Researcher: Our nanobody covers a patch of loops, helices and strands, rich in aromatic and acidic side chains, on a bacterial plasmid pRiA4b Orf3-like domain-containing protein.

The target sequence: MKNQIFKFRVSIDKRIYRVLEVKGGMSLYKFAETITKAYDFYFDHCFGFFNVTQGNIFDSEEVYELFTDLEDCESTPGAKGVKKEYVSAVFHPGKKMTFYFDYGDDWHFLTECLEVNEPNSQKKYPQVVEAKGKIEQYPIYDDEDEEDFDDDAFEEAINQR

The starting nanobody, numbered sequentially along its chain: QVQLVESGGGLVQAGGSLRLSCAASGFTLSPAFTWWYRQAPGKEREWVAAILLGGGSTWYADSVKGRFTISRDNAKNTVYLQMNSLKPEDTAVYYCNVIELRGRLEAKSYWGQGTQVTVSA

Here is the predicted structure of the unmutated complex.
Amino acid sequence: MKNQIFKFRVSIDKRIYRVLEVKGGMSLYKFAETITKAYDFYFDHCFGFFNVTQGNIFDSEEVYELFTDLEDCESTPGAKGVKKEYVSAVFHPGKKMTFYFDYGDDWHFLTECLEVNEPNSQKKYPQVVEAKGKIEQYPIYDDEDEEDFDDDAFEEAINQR
Amino acid sequence: QVQLVESGGGLVQAGGSLRLSCAASGFTLSPAFTWWYRQAPGKEREWVAAILLGGGSTWYADSVKGRFTISRDNAKNTVYLQMNSLKPEDTAVYYCNVIELRGRLEAKSYWGQGTQVTVSA
């Protein structure tokens, strides 16, 4: 399984997604980095994979999170790390998990394993095989809507949503 | 420099209530999240409740669901654990742990020294 190719759809919604092909031996840590690169995000925040995909992901009983791999850091009870867990050990066709990235901005990516195939010697892995939609990790805001609005208060209001 | 101070423990009869506080100094709780743990004599430390920054999501161990409520007051840099309908089995030292999110794939946990809760029959 580690040498096989796992195909994923990784989506924010129906209109914004990436289709990825990765080796089964890829760690969840490298998989997280691969997902962020496919979206042109910096890989700059803590993250986890959570089995709940509808509703509150923190009700999950199957959790893989970076905190478990950090020195001097507690993690969600029962969570496994991401540096020593592999894609092939966690995913199979039809399995979905939430990739949760950035505990401040709350990015949720539905991560669905579509199929497992033999490697193609003409391809390099990992790769993005389809990309739909564009979204920015750090958008530039225009202040026209809120006259005399405090920018610090605006950022606070966004975080409270 | 960084400190977490638990308070609010004490002796209470079964059925009673206590409110624990975990006050942070030397860093802000934003962004961070807080776990409450407890450890009874001769037992392993167990997780009790958690609250996440941002979304306000909360979590409870099955043994305390419906009886305990975790909350926060960002203005006071403090997290609370409201404990109702206390049972002798809830007797333990209660610890808070705070995870400070440092960005760049970094985080660090901080522990308080604990506060004793004793529930008499």

Modeller: All structures and outcomes here are computed, not measured. Each trial makes substitutions in the best nanobody so far, the reference, and is compared with it.

Researcher: Take I99L/L101K in CDR3. I99 rests on target F67, and L101 grazes target Y103.

Modeller: By the model, binding is far less likely. No reliable pose emerges. A charge beside these aromatic rings may be costly, though neither substitution is tested alone.

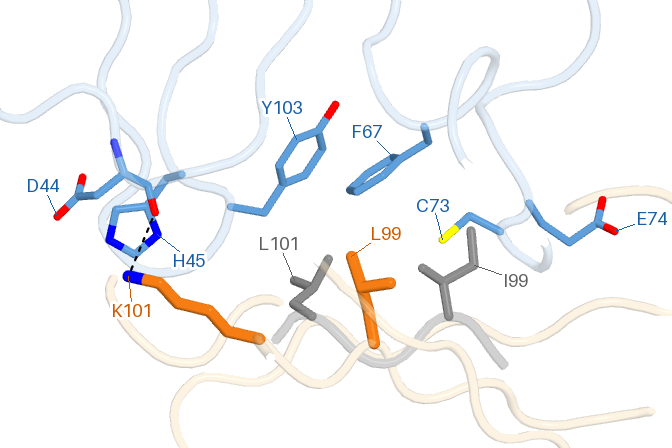
I99L/L101K near target F67 and Y103, with old side chains gray, new ones orange and target residues blue. In every panel, a dashed line is a polar contact in that particular model; the text follows the consensus of the predictions, so the two can differ.

Researcher: What about L52D/L105Q? L52 in CDR2 has no stable partner, while L105 in CDR3 nestles against target F43, H45, F47 and L66.

Modeller: The model finds it much less likely to bind and cannot place it confidently. Polar glutamine probably suits that greasy pocket poorly, and the aspartate may also hurt.

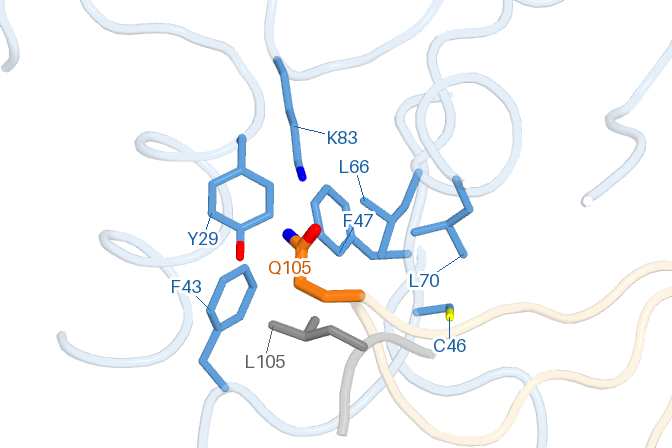
L105Q, overlaid on the earlier pose, near target F43, F47 and L66.

Researcher: And F33R/R104D? F33 in CDR1 leans on target Y103, and R104 in CDR3 brushes target D44.

Modeller: This is more likely to bind, by the model, and becomes the reference. R33 forms a salt bridge with target E65 and lies against F67, while D104 makes a backbone hydrogen bond with target D44. Binder Y37 and T58 also reach target E74 and N56, respectively. Arginine plausibly suits an acid beside a ring, but the credit is shared.

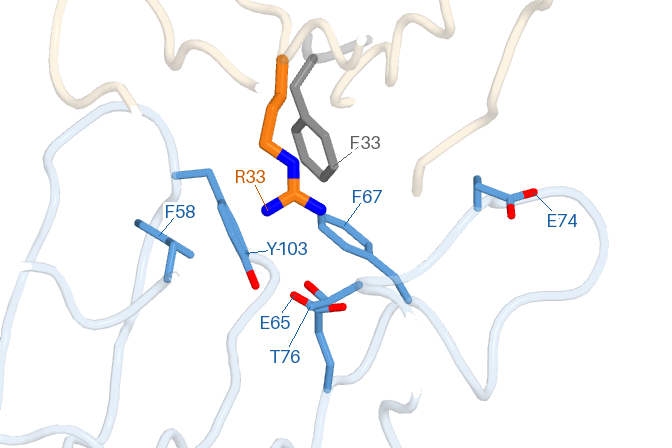
F33R with target E65, F67 and Y103.

Researcher: Next is A32G/L101F. A32 in CDR1 has no lasting contact, and L101 now touches target F67 and Y103.

Modeller: The predicted likelihood of binding is about the same, so the reference stays. G32 remains unengaged. F101 adds target C46, but binder L105 loses target F47, perhaps cancelling the gain.

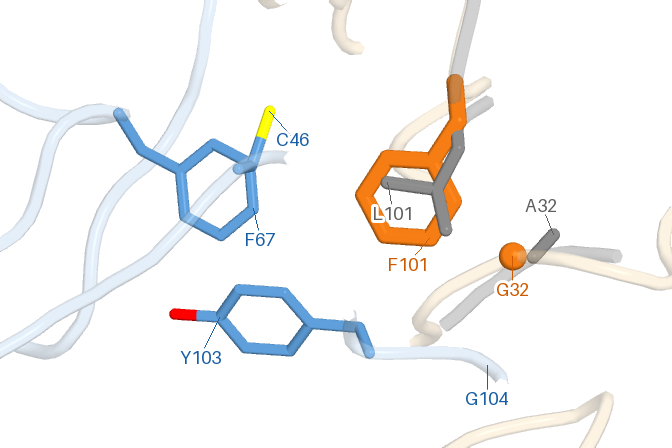
A32G/L101F with target C46, F67 and Y103.

Researcher: And P31Y/L101F, where P31 in CDR1 also lacks a regular partner?

Modeller: The model rates that less likely to bind. Y31 finds no stable partner, and F101 again adds target C46. Although binder W35 and W47 reach target F58, R33 loses target E65 and F67, which may be the greater cost.

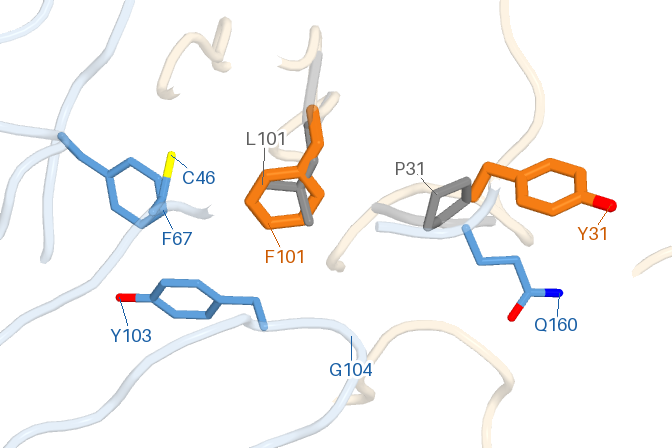
P31Y/L101F with target C46, F67, Y103 and G104.

Researcher: G54S/G55N replaces two CDR2 glycines, neither in steady contact.

Modeller: Binding becomes more likely in the model, and both are kept. S54 hydrogen-bonds to the backbone of target Y103 and touches G104, while N55 hydrogen-bonds to target D106. Small polar side chains apparently engage a loop that the glycines leave unused.

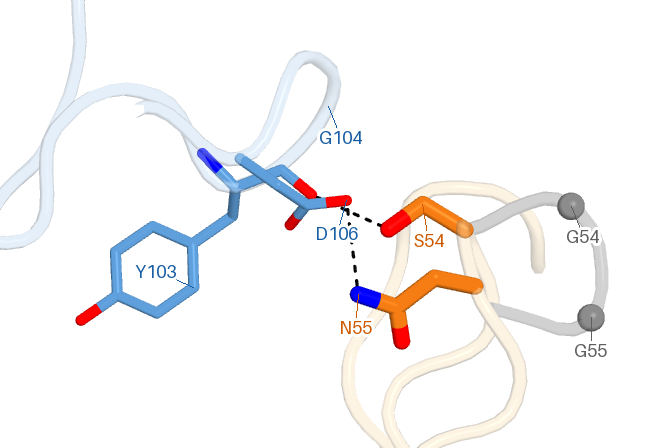
G54S/G55N with target Y103, G104 and D106.

Researcher: Now I99L/L101F. Here I99 touches target F67 and C73, and L101 only F67.

Modeller: By the model, this pair is more likely to bind, making it the reference. L99 keeps both partners, and F101 spans target F67 and Y103. An aromatic ring may fit well between them, but earlier trials with L101F bring no gain, so it may need L99 or the new CDR2.

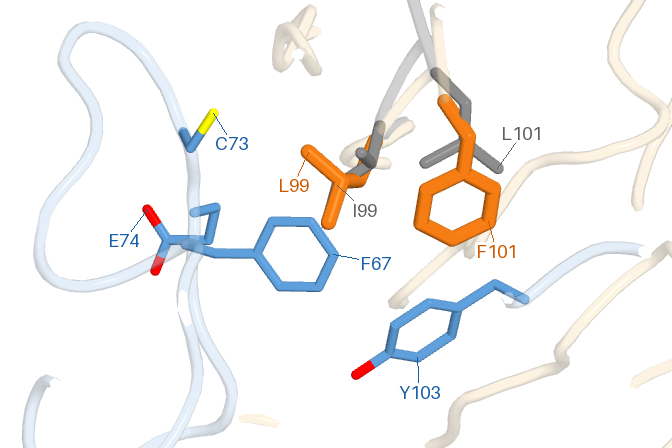
I99L/L101F with target F67, C73 and Y103.

Researcher: What of S57V/L99I? S57 in CDR2 lies against target F58, and L99 against target F67 and C73.

Modeller: The modelled chance of binding drops sharply. Both positions keep their partners, so the contacts do not explain it. Valine and isoleucine branch close to the backbone, which might strain the fit.

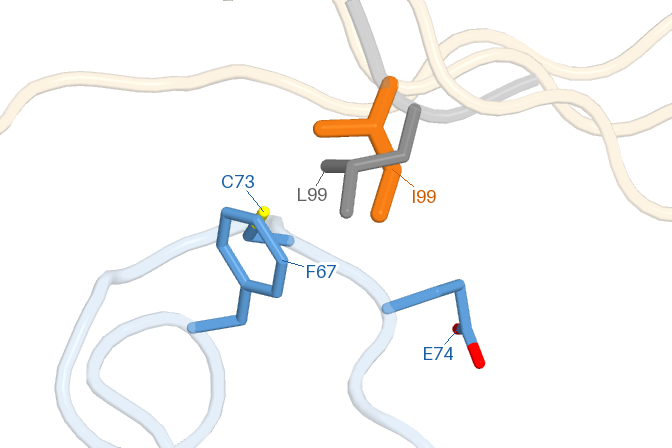
L99I with target F67, C73 and E74.

Researcher: L99F/E106H changes that leucine and CDR3's E106, which skims target C46 and L70.

Modeller: It is far less likely to bind, by the model, with no dependable pose. Phenylalanine may be too bulky at 99, though the histidine could be responsible.

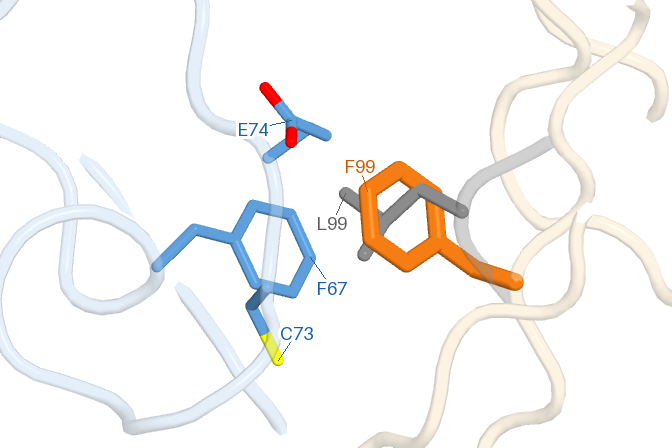
L99F with target F67, C73 and E74.

Researcher: Consider A107N/S109L in CDR3. A107 touches target F67. S109 lies along target C73 and E74 and hydrogen-bonds to the backbones of D72 and E74.

Modeller: The model makes binding much less likely. The pose moves, N107 merely grazes target C46 and L70, and L109 touches only target D72, without those hydrogen bonds. Binder R45 and N97 lose target E74, and L105 loses F47. Larger side chains probably prevent a close approach here.

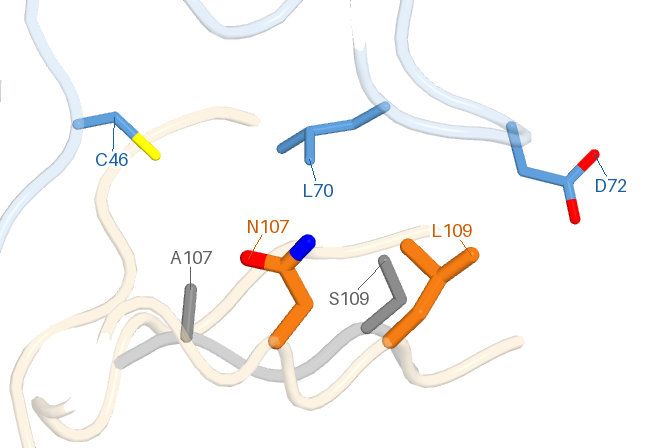
A107N/S109L with target C46, L70 and D72, the old binder overlaid on the new pose.

Researcher: How about P31Y/T58Q? P31 now brushes target G104, and T58 in CDR2 has a backbone hydrogen bond to target N56.

Modeller: This one is more likely to bind, by the model, and takes over as the reference. Y31 settles against target G104, and Q58 keeps the backbone bond, although binder S54 loses G104 and R45 loses its salt bridge to target E74. Tyrosine may cover the glycine well, but it finds no partner in its earlier trial, and Q58 may contribute.

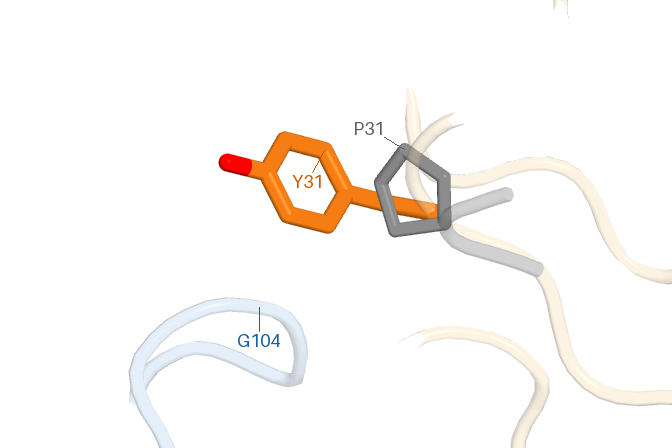
P31Y with target G104.

Researcher: L99F/F101L swaps two residues. L99 touches target F67 and C73, and F101 touches target F67 and Y103.

Modeller: The model judges it far less likely to bind. F99 adds target E74, but L101 loses F67. Binder Y37 and the S109 hydrogen bond both lose target E74, though S109 gains a bond to D72. A ring at 99 may crowd that loop.

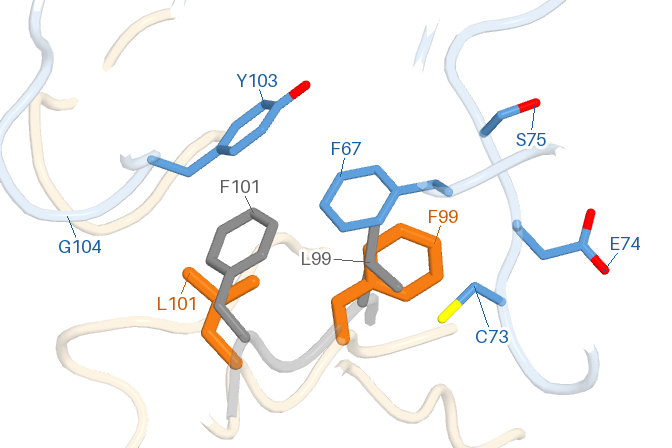
L99F/F101L with target F67, C73, E74 and Y103.

Researcher: And F101Y/A107P, where both old residues touch target F67?

Modeller: Predicted binding becomes much less likely. Y101 keeps its partners, and P107 adds target C46, L70 and C73. However, binder D104 loses its bond to target D44, and L105 loses target F47 and L66. Proline may bend CDR3 away from the pocket, though the tyrosine's effect cannot be separated.

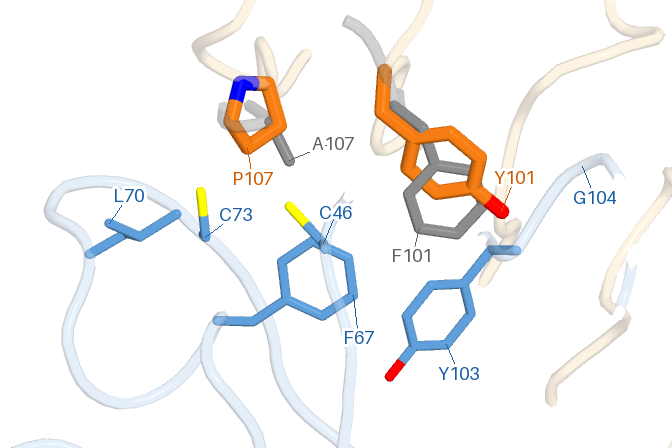
F101Y/A107P with target C46, F67, L70, C73 and Y103.

Researcher: Then W59F/L105F. W59 in CDR2 rests on target F58 and hydrogen-bonds to its backbone, while L105 occupies the pocket.

Modeller: Binding is far less likely, according to the model. F59 touches target N56 and F58 but lacks tryptophan's hydrogen-bond donor. F105 trades target F47 for D44, and binder D104 loses its backbone bond. The ring may sit less deeply than leucine.

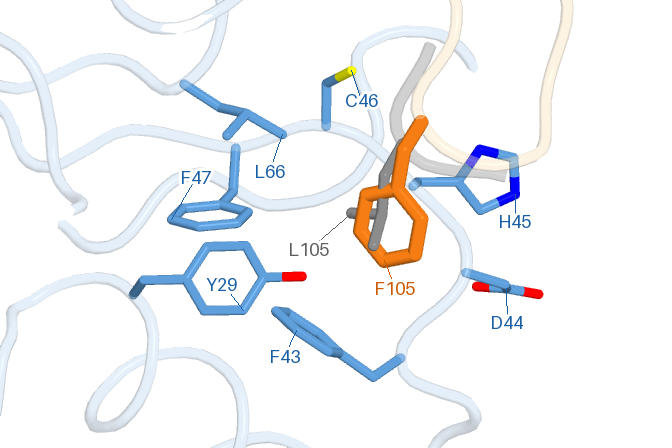
L105F with target F43, D44, H45, F47 and L66.

Researcher: What happens with W35I/L99G? W35 in CDR1 covers target T76 and P77, and L99 meets target F67 and C73.

Modeller: The model considers it less likely to bind. I35 only skims target S75 and P77, and G99 has no stable contact. Both smaller residues probably leave gaps, which new contacts from binder S54 and A107 do not make up for.

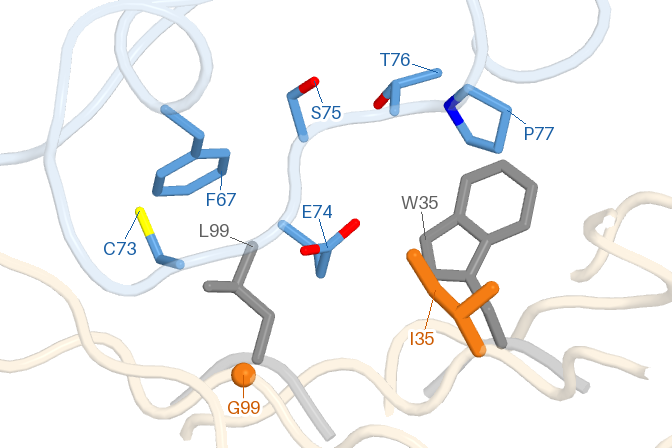
W35I/L99G with target F67, C73, S75, T76 and P77.

Researcher: And Q58M/L105A? Q58 has the backbone bond to target N56, and L105 touches target F43, H45, F47 and L66.

Modeller: That is much less likely to bind, by the model. M58 keeps its bond, and binder R45 regains target E74, but A105 makes only a backbone bond with target D44. The emptied pocket is the likeliest cause.

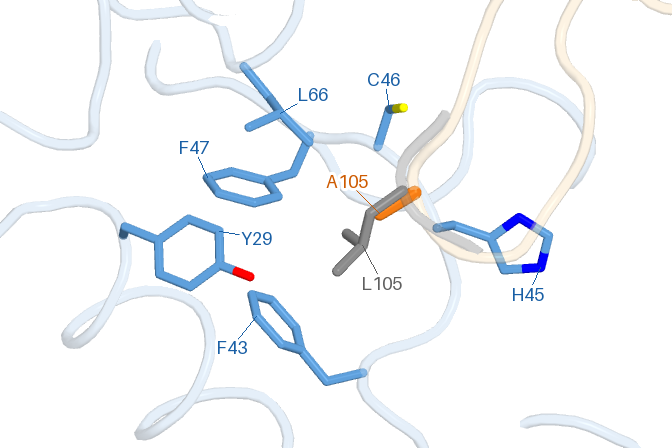
L105A with target F43, H45, F47 and L66.

Researcher: Which design is best overall?

Modeller: The one carrying P31Y/F33R/G54S/G55N/T58Q/I99L/L101F/R104D. The model finds it far more likely to bind than the start and is confident of its interface.

Its sequence: QVQLVESGGGLVQAGGSLRLSCAASGFTLSYARTWWYRQAPGKEREWVAAILLSNGSQWYADSVKGRFTISRDNAKNTVYLQMNSLKPEDTAVYYCNVLEFRGDLEAKSYWGQGTQVTVSA

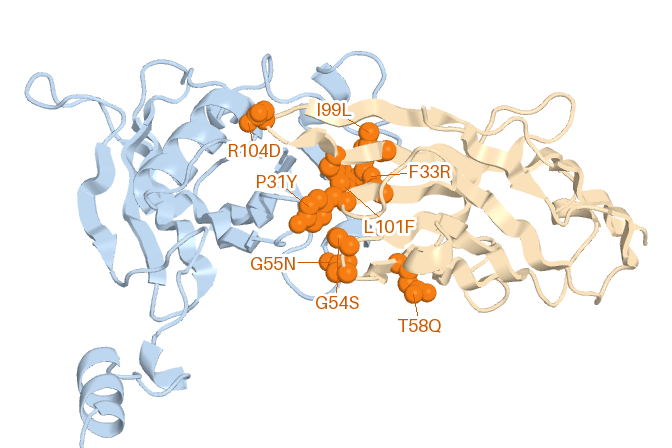
The final complex, with the target pale blue, the binder pale orange and changed side chains as orange spheres.

Researcher: What does this target want from a binder?

Modeller: The predictions favor a closely fitted hydrophobic core. Binder L105 fills the pocket of target F43, H45, F47 and L66, while L99, F101 and a small A107 surround target F67. Large aromatics cover the flanks, with W59 on target F58, W35 on target T76 and P77, and Y31 on target G104.

Around that core, they favor polar partners: R33 for target E65, S54 and N55 for the target's Y103 to D106 loop, and a small S109 along target D72 to E74. Backbone bonds from binder 58 and 104 hold target N56 and D44.

With the caveat that substitutions come in pairs, the predictions argue against polar, tiny or aromatic residues at 105, phenylalanine or glycine at 99, lysine at 101, and bulk or proline around 107 and 109. Extra contacts are a poor guide when they come at the expense of the pocket.